Side-chain requirements of a nanobody directed at a Kineosporia protein

The target was a nuclear transport factor 2 family protein from Kineosporia, with the sequence: MMSSVLEDLVQASTVSPVAMREVLARYLADEIEVRHQPADPTDGVYPAKTLLEALAQREELFTTLMPDYAETSRVSGDGDEITVELNLTGTLPDGTAIDVRGTDVVLVREGRIVRLTGSFDAEQMRPLVQALQG

The starting nanobody, numbered sequentially like the target, was: EVQLVESGGGTVQPGGSLRLSCEVSGTIFSSRAIGWDRQAPGKQRELVATISGSGSTSYADSVKGRFAISRDKDKNTVYLEMNNLKPEDTAVYYCDVIVALSPGSLLIDSWGQGTQVTVSS

Modelled complex:
Amino acid sequence: MMSSVLEDLVQASTVSPVAMREVLARYLADEIEVRHQPADPTDGVYPAKTLLEALAQREELFTTLMPDYAETSRVSGDGDEITVELNLTGTLPDGTAIDVRGTDVVLVREGRIVRLTGSFDAEQMRPLVQALQG
Amino acid sequence: EVQLVESGGGTVQPGGSLRLSCEVSGTIFSSRAIGWDRQAPGKQRELVATISGSGSTSYADSVKGRFAISRDKDKNTVYLEMNNLKPEDTAVYYCDVIVALSPGSLLIDSWGQGTQVTVSS
Repeated sequence: MMSSVLEDLVQASTVSPVAMREVLARYLADEIEVRHQPADPTDGVYPAKTLLEALAQREELFTTLMPDYAETSRVSGDGDEITVELNLTGTLPDGTAIDVRGTDVVLVREGRIVRLTGSFDAEQMRPLVQALQG
Repeated sequence: EVQLVESGGGTVQPGGSLRLSCEVSGTIFSSRAIGWDRQAPGKQRELVATISGSGSTSYADSVKGRFAISRDKDKNTVYLEMNNLKPEDTAVYYCDVIVALSPGSLLIDSWGQGTQVTVSS
């Protein structure tokens, strides 16, 4: 019995962010289009290896910055277009609470992830972005 | 905190070459994705090349085959070799640290002051 991208993402979302990244490692096409809403200078085509490394580094970075960092996700959609709703939380060193919500839309073609479209709330992100920039 | 210092820009005729350098502050260099982006007058900033911690590279279609990105981990430096330069390549070039917020959401974490590249006859 073969699993689908959707089925594996739904299962992984109940386990951990690492489990989610492992599903991506299984299903990402060799090159993936990344888009943002609204459009962003980082829109473009990336090797799967680049994305997976950035995600692994993100997990370490955010946990170091915010020891109480947590991420939850909810997955829905069909086999070709999957929505991943994300909530990132934590406390910055200065005591500021982070509660950032966003959505990734995952496009599947021939059993592979070929496009990711991300949208995060800019106002909710601002304190986190400022902390990362120093 | 991450700091980036770009150098190597200048004025060159069409068809010419330049090599840009980006010195990145030390302890996280080898593990982070680094990009070069550019901003021409009156244009939106665009990402032209990336290199991952493991050395995987990507390029915008407009520069494929003409630009090459590389890194020297011993010197904490990322290079952009630009060949067969065209007037359309005129821009300020910035070196960036790229952070993933999620699989589909990337942002530029830090960048330098930029270095000007001018391609004119």

Every effect reported here was derived from the predicted interface of a computed structure, and nothing was measured.

The first mutant changed binder CDR3 from S to T at position 102 and S to N at position 105. Both serines lay against target F120, and S102 hydrogen-bonded to target D104. Predicted binding was essentially unchanged, so the starting design remained the reference, the best design so far. Those contacts survived, and additions at target L86 and H36 brought no evident benefit.

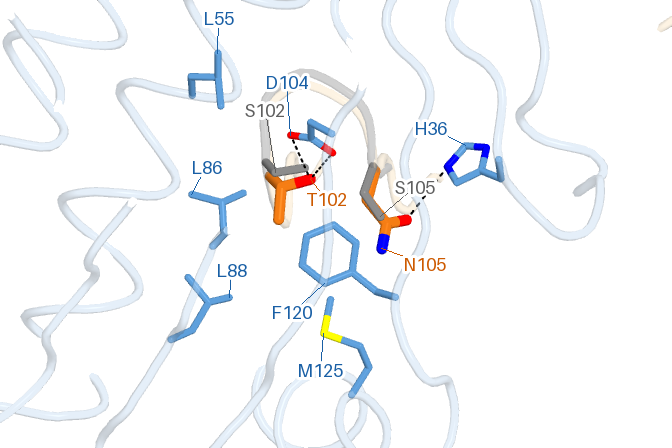
S to T at position 102 and S to N at position 105 near target H36, D104 and F120, with old side chains gray, new ones orange and target residues blue. Each close-up shows one of several predicted models, with close polar atoms joined by dashes; some don't hold up in repeat predictions, and the text doesn't count them.

R to S at position 32 accompanied L to Q at position 106. The arginine grazed target Q57 and L61, while the leucine packed against target V34, Y46 and L51. The calculation was indifferent. Glutamine traded that hydrophobic cluster for target T42, a tolerance the contacts did not explain.

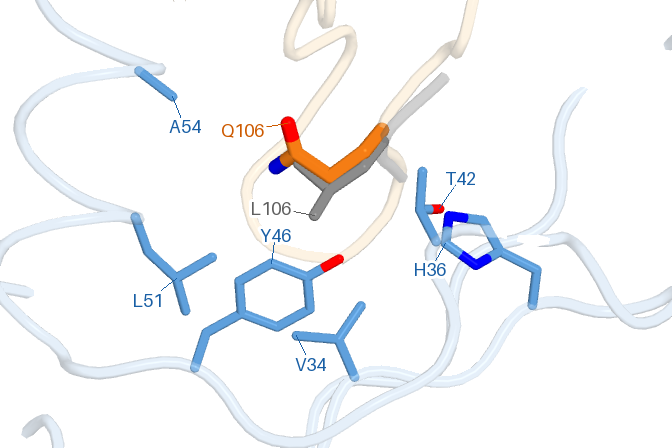
L to Q at position 106 among target V34, T42, Y46 and L51.

S to A at position 58 and L to I at position 101 replaced residues resting on target P47 and M125, respectively. The pair was predicted to improve binding and became the reference. Alanine added target Y46 and isoleucine added target F120, suggesting better aromatic packing at either site or both.

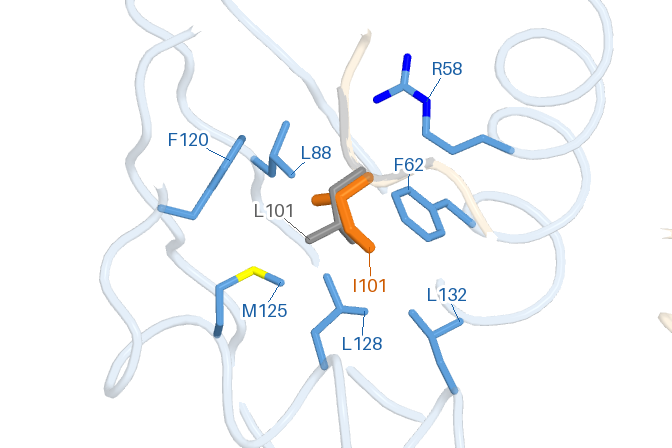
L to I at position 101 near target R58, F120 and M125.

Next came A to V at position 58, beside target Y46 and P47, and D to S at position 109, which brushed target L132 and Q133. The predicted effect was neutral. Valine kept the same neighbors, and a backbone hydrogen bond to target Q133 passed from binder I108 to S109.

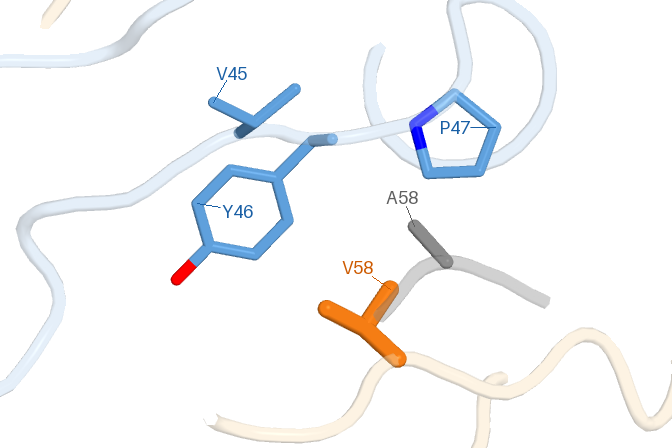
A to V at position 58 beside target V45, Y46 and P47.

A triple mutant combined A to L at position 33, G to S at position 53 and A to S at position 58. The first two sites scarcely reached target T50 and E53; the third contacted target Y46 and P47. It was computed to be strongly favorable and was carried forward. Binder L33 packed against target A54, both its backbone and binder S53 hydrogen-bonded to target Q57, and binder S58 bonded to target T50. Together they probably seated the nanobody better along this helix.

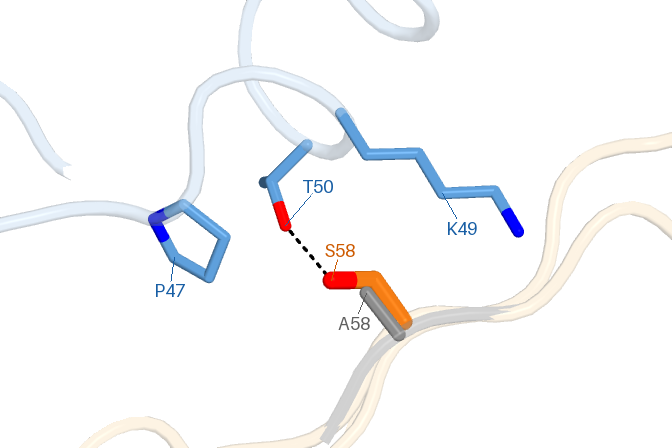
A to S at position 58 near target P47, K49 and T50, with the old binder overlaid on the new pose.

S to R at position 31 altered a CDR1 residue skimming target Q57 and L61. Predicted binding hardly moved. The arginine likewise stayed peripheral, only brushing target Q57 and T64.

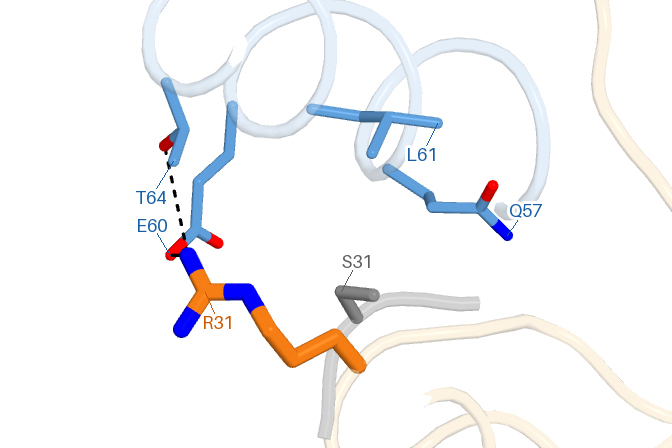
S to R at position 31 near target Q57, E60 and T64.

S to N at position 31, S to A at position 53 and S to T at position 58 replaced that peripheral serine and the two bonded to target Q57 and T50. The calculation showed no preference. Threonine kept its hydrogen bond and alanine could not, suggesting that the hydroxyl at position 53 was dispensable.

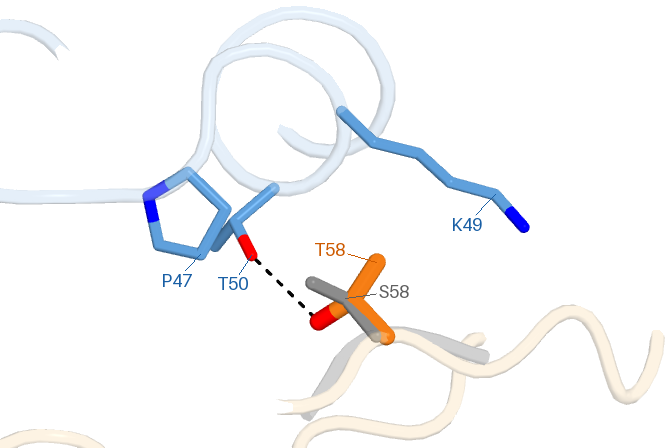
S to T at position 58 beside target P47, K49 and T50.

R to F at position 32 was paired with S to D at position 58. The arginine contacted target L61 and bonded to the backbone of target L132; the serine bonded to target T50. The predicted effect was strongly negative. The replacements merely packed against target Q57 and P47, so the lost hydrogen bonds were a plausible cause.

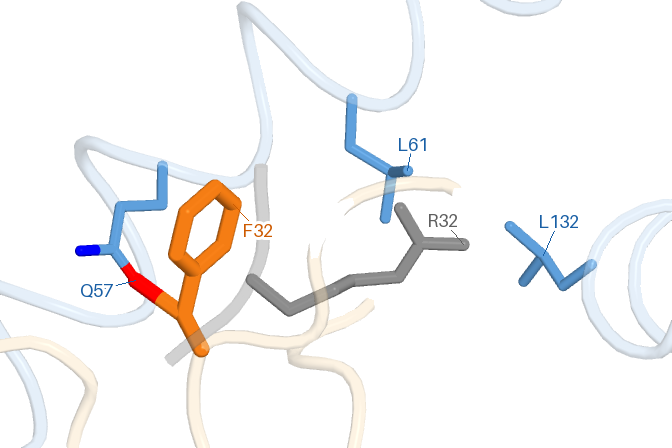
R to F at position 32 near target Q57, L61 and L132.

The same residues underwent R to N at position 32 and S to A at position 58, alongside S to G at position 102, which contacted target D104 and F120. This mutant was predicted to impair binding. All three side-chain hydrogen bonds disappeared and binder P103 left target L55, any of which may have contributed.

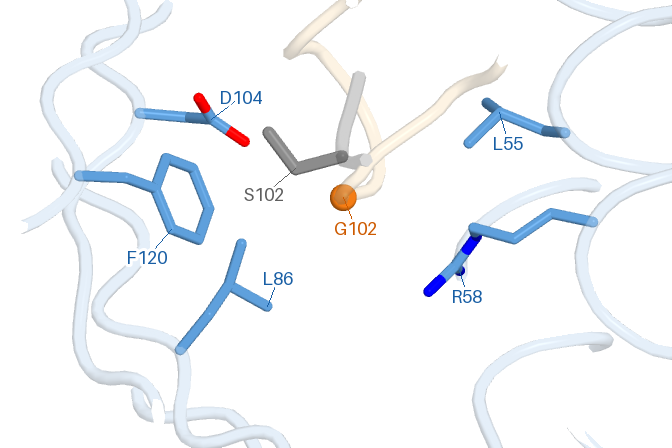
S to G at position 102 near target L55, D104 and F120.

Another mutant carried L to H at position 33, S to H at position 102 and S to H at position 105. The leucine engaged target A54 and Q57, and both serines met target F120. The calculation strongly disfavored it. Binder H102 still bonded to target D104, but H33 lost the backbone bond to target Q57. Bulky polar rings may have fitted these partly hydrophobic sites poorly.

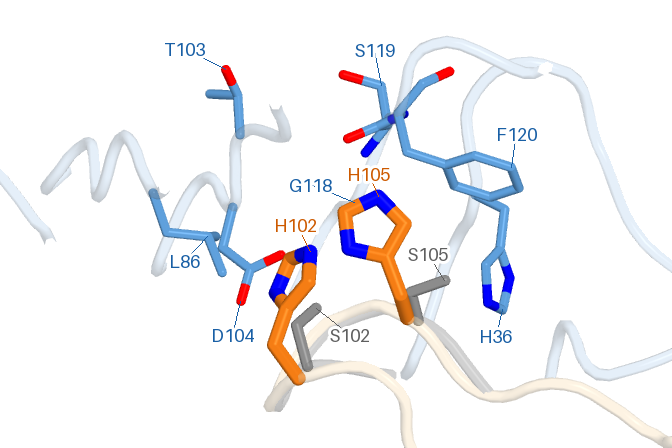
S to H at positions 102 and 105 near target H36, D104 and F120.

S to R at position 54, at the edge of target E53, accompanied G to L at position 104, whose backbone bonded to target D104 and G118. The pair was computed to be unfavorable. Arginine found no stable partner, while leucine reached target L24, V106 and L116 but lost both bonds, suggesting that a side chain displaced the loop.

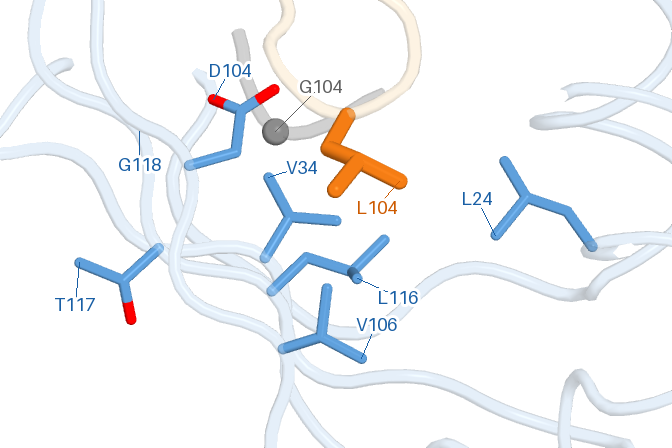
G to L at position 104 among target L24, D104, L116 and G118.

V to Y at position 99, S to Y at position 102 and S to W at position 105 enlarged residues contacting target L61, D104 and F120. The predicted effect was negligible. The tyrosines bonded to the backbones of target L132 and L88, and tryptophan spread across target H36 and M125. These gains perhaps only offset the lost serine bond to target D104.

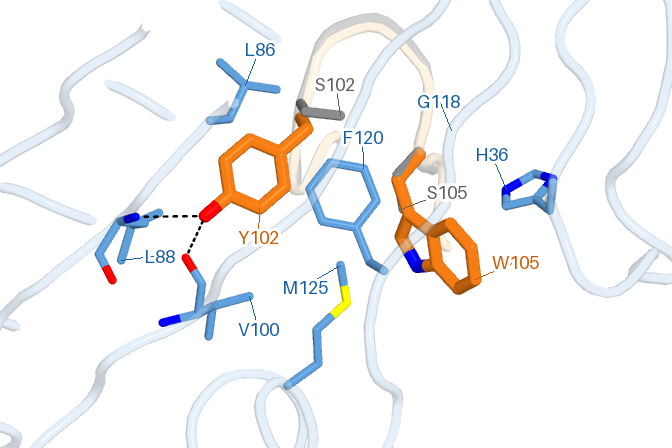
S to Y at position 102 and S to W at position 105 near target H36, L88 and F120.

S to R at position 31, near target Q57 and L61, was then combined with S to G at position 105, which lay against target F120. The calculation favored this mutant, making it the reference. Binder R31 now formed a salt bridge with target E60, and the framework reached target P41. Since arginine alone had been neutral, glycine probably let the binder settle differently, helping by itself or enabling the bridge.

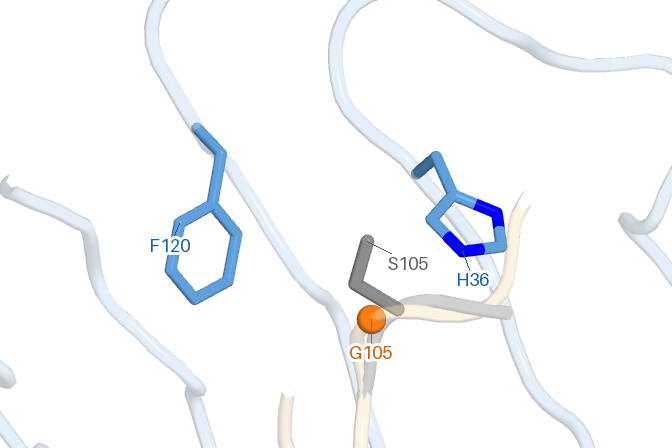
S to G at position 105 beside target H36 and F120.

I to F at position 101, against target F62, F120 and M125, was joined by S to G at position 102, the partner of target D104. They were predicted to impair binding greatly. Phenylalanine added target L128, but the serine's hydrogen bond vanished, as did that between binder G104 and target G118. Extra bulk, a missing hydroxyl or both may have unsettled the loop.

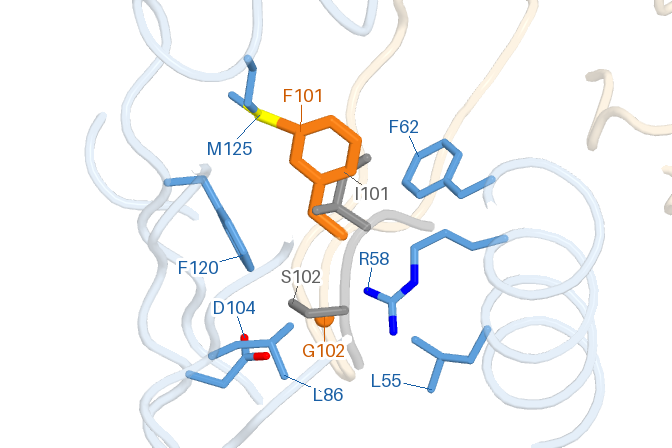
I to F at position 101 and S to G at position 102 near target F62, D104 and M125.

S to M at position 56 replaced a CDR2 residue that touched target K49 and hydrogen-bonded to target T50. The predicted effect was positive, and the mutation was retained. Methionine lay against target P47 and K49, where the proline ring and lysine's aliphatic stem apparently rewarded nonpolar packing over a hydrogen bond.

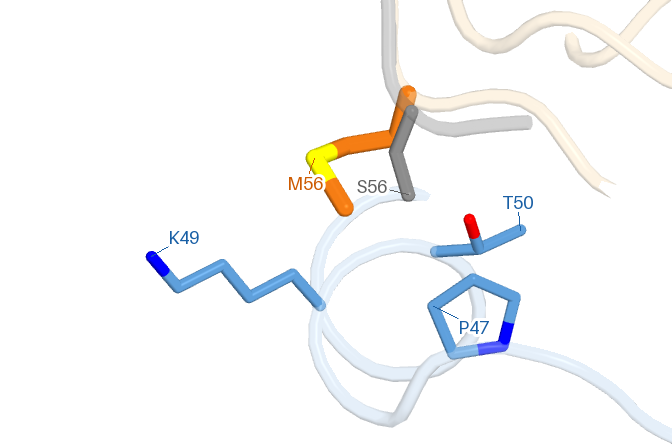
S to M at position 56 beside target P47, K49 and T50.

S to L at position 58, by then only grazing target V45 to P47, accompanied D to G at position 109, which contacted target L132 and Q133. The mutant was computed to be strongly unfavorable. Leucine packed against target Y46 and P47, but binder residues 109 and V2 both lost backbone bonds to target Q133, possibly loosening the hold on that helix.

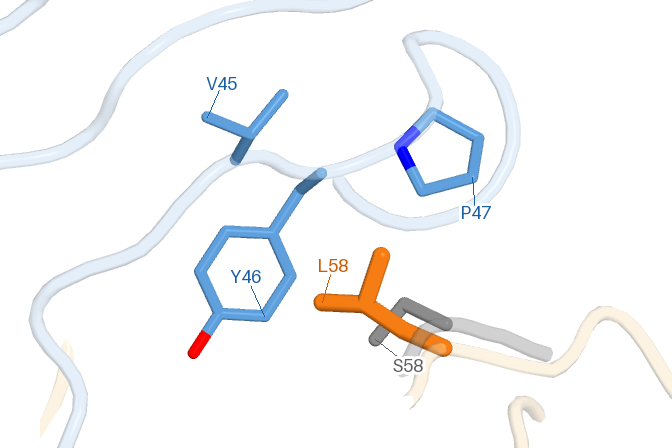
S to L at position 58 beside target V45, Y46 and P47.

P to G at position 103, G to T at position 104 and I to S at position 108 were made together. Proline nestled among target L24, L55 and L116, glycine bonded to target H36, D104 and G118, and isoleucine covered target T42. The calculation strongly disfavored the combination. New bonds to target D104 apparently could not compensate for the lost hydrophobic packing and backbone pairing.

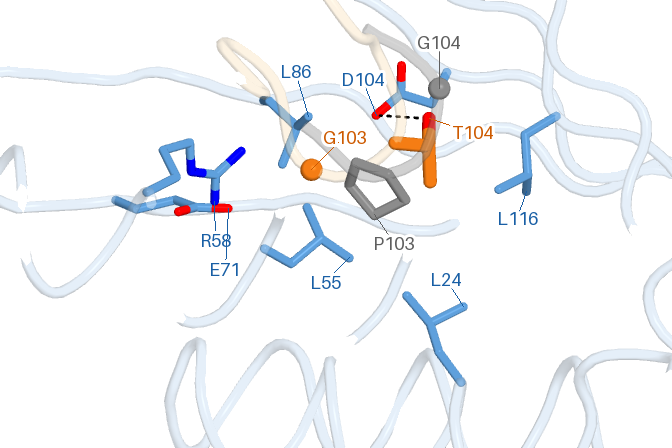
P to G at position 103 and G to T at position 104 near target L55, D104 and L116.

T to V at position 50, marginally touching target Y46, was paired with S to V at position 54, hydrogen-bonded to target E53. The predicted effect was negative. Each valine packed against the same neighbor, but the target carboxylate lost a hydroxyl partner, a likely contributor.

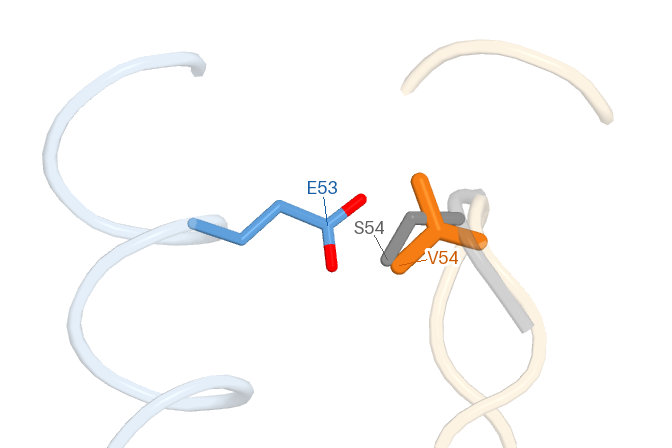
S to V at position 54 beside target E53.

The best design was therefore the mutant that introduced M56, which also carried R31, L33, S53, I101 and G105. It was predicted to bind far better than the start, with a confidently modelled interface and the sequence: EVQLVESGGGTVQPGGSLRLSCEVSGTIFSRRLIGWDRQAPGKQRELVATISSSGMTSYADSVKGRFAISRDKDKNTVYLEMNNLKPEDTAVYYCDVIVAISPGGLLIDSWGQGTQVTVSS

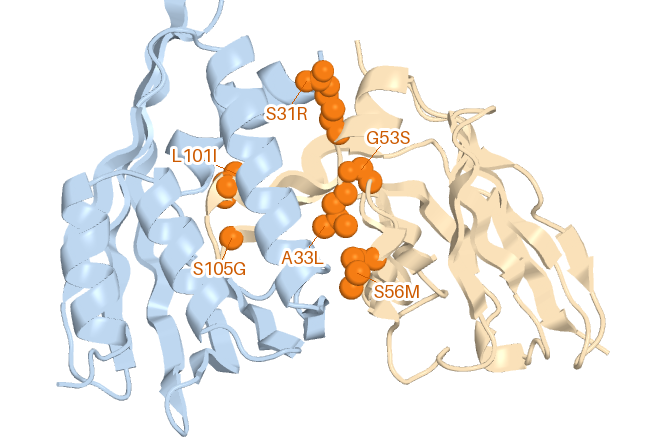
The final complex, with the target pale blue, the binder pale orange and side chains differing from the start as orange spheres.

Overall, the predictions favored an interface carried by binder CDR3: isoleucine at 101 against target F62, F120 and M125, a hydroxyl-bearing residue at 102, proline at 103 among the target leucines, and glycine at 104 for backbone pairing with target G118. Glycine at 105 was favored together with arginine at 31. Around this core, they favored leucine at 33, serines at 52 and 54 facing target E53, methionine at 56 over target P47 and K49, and backbone bonding to target Q133. Changes to avoid, all inferred from combined mutations, included a side chain at 104, glycine at 102, 103 or 109, multiple histidines, and joint loss of the hydrogen bonds from 32 and 58. Added aromatic bulk in CDR3 brought no predicted advantage.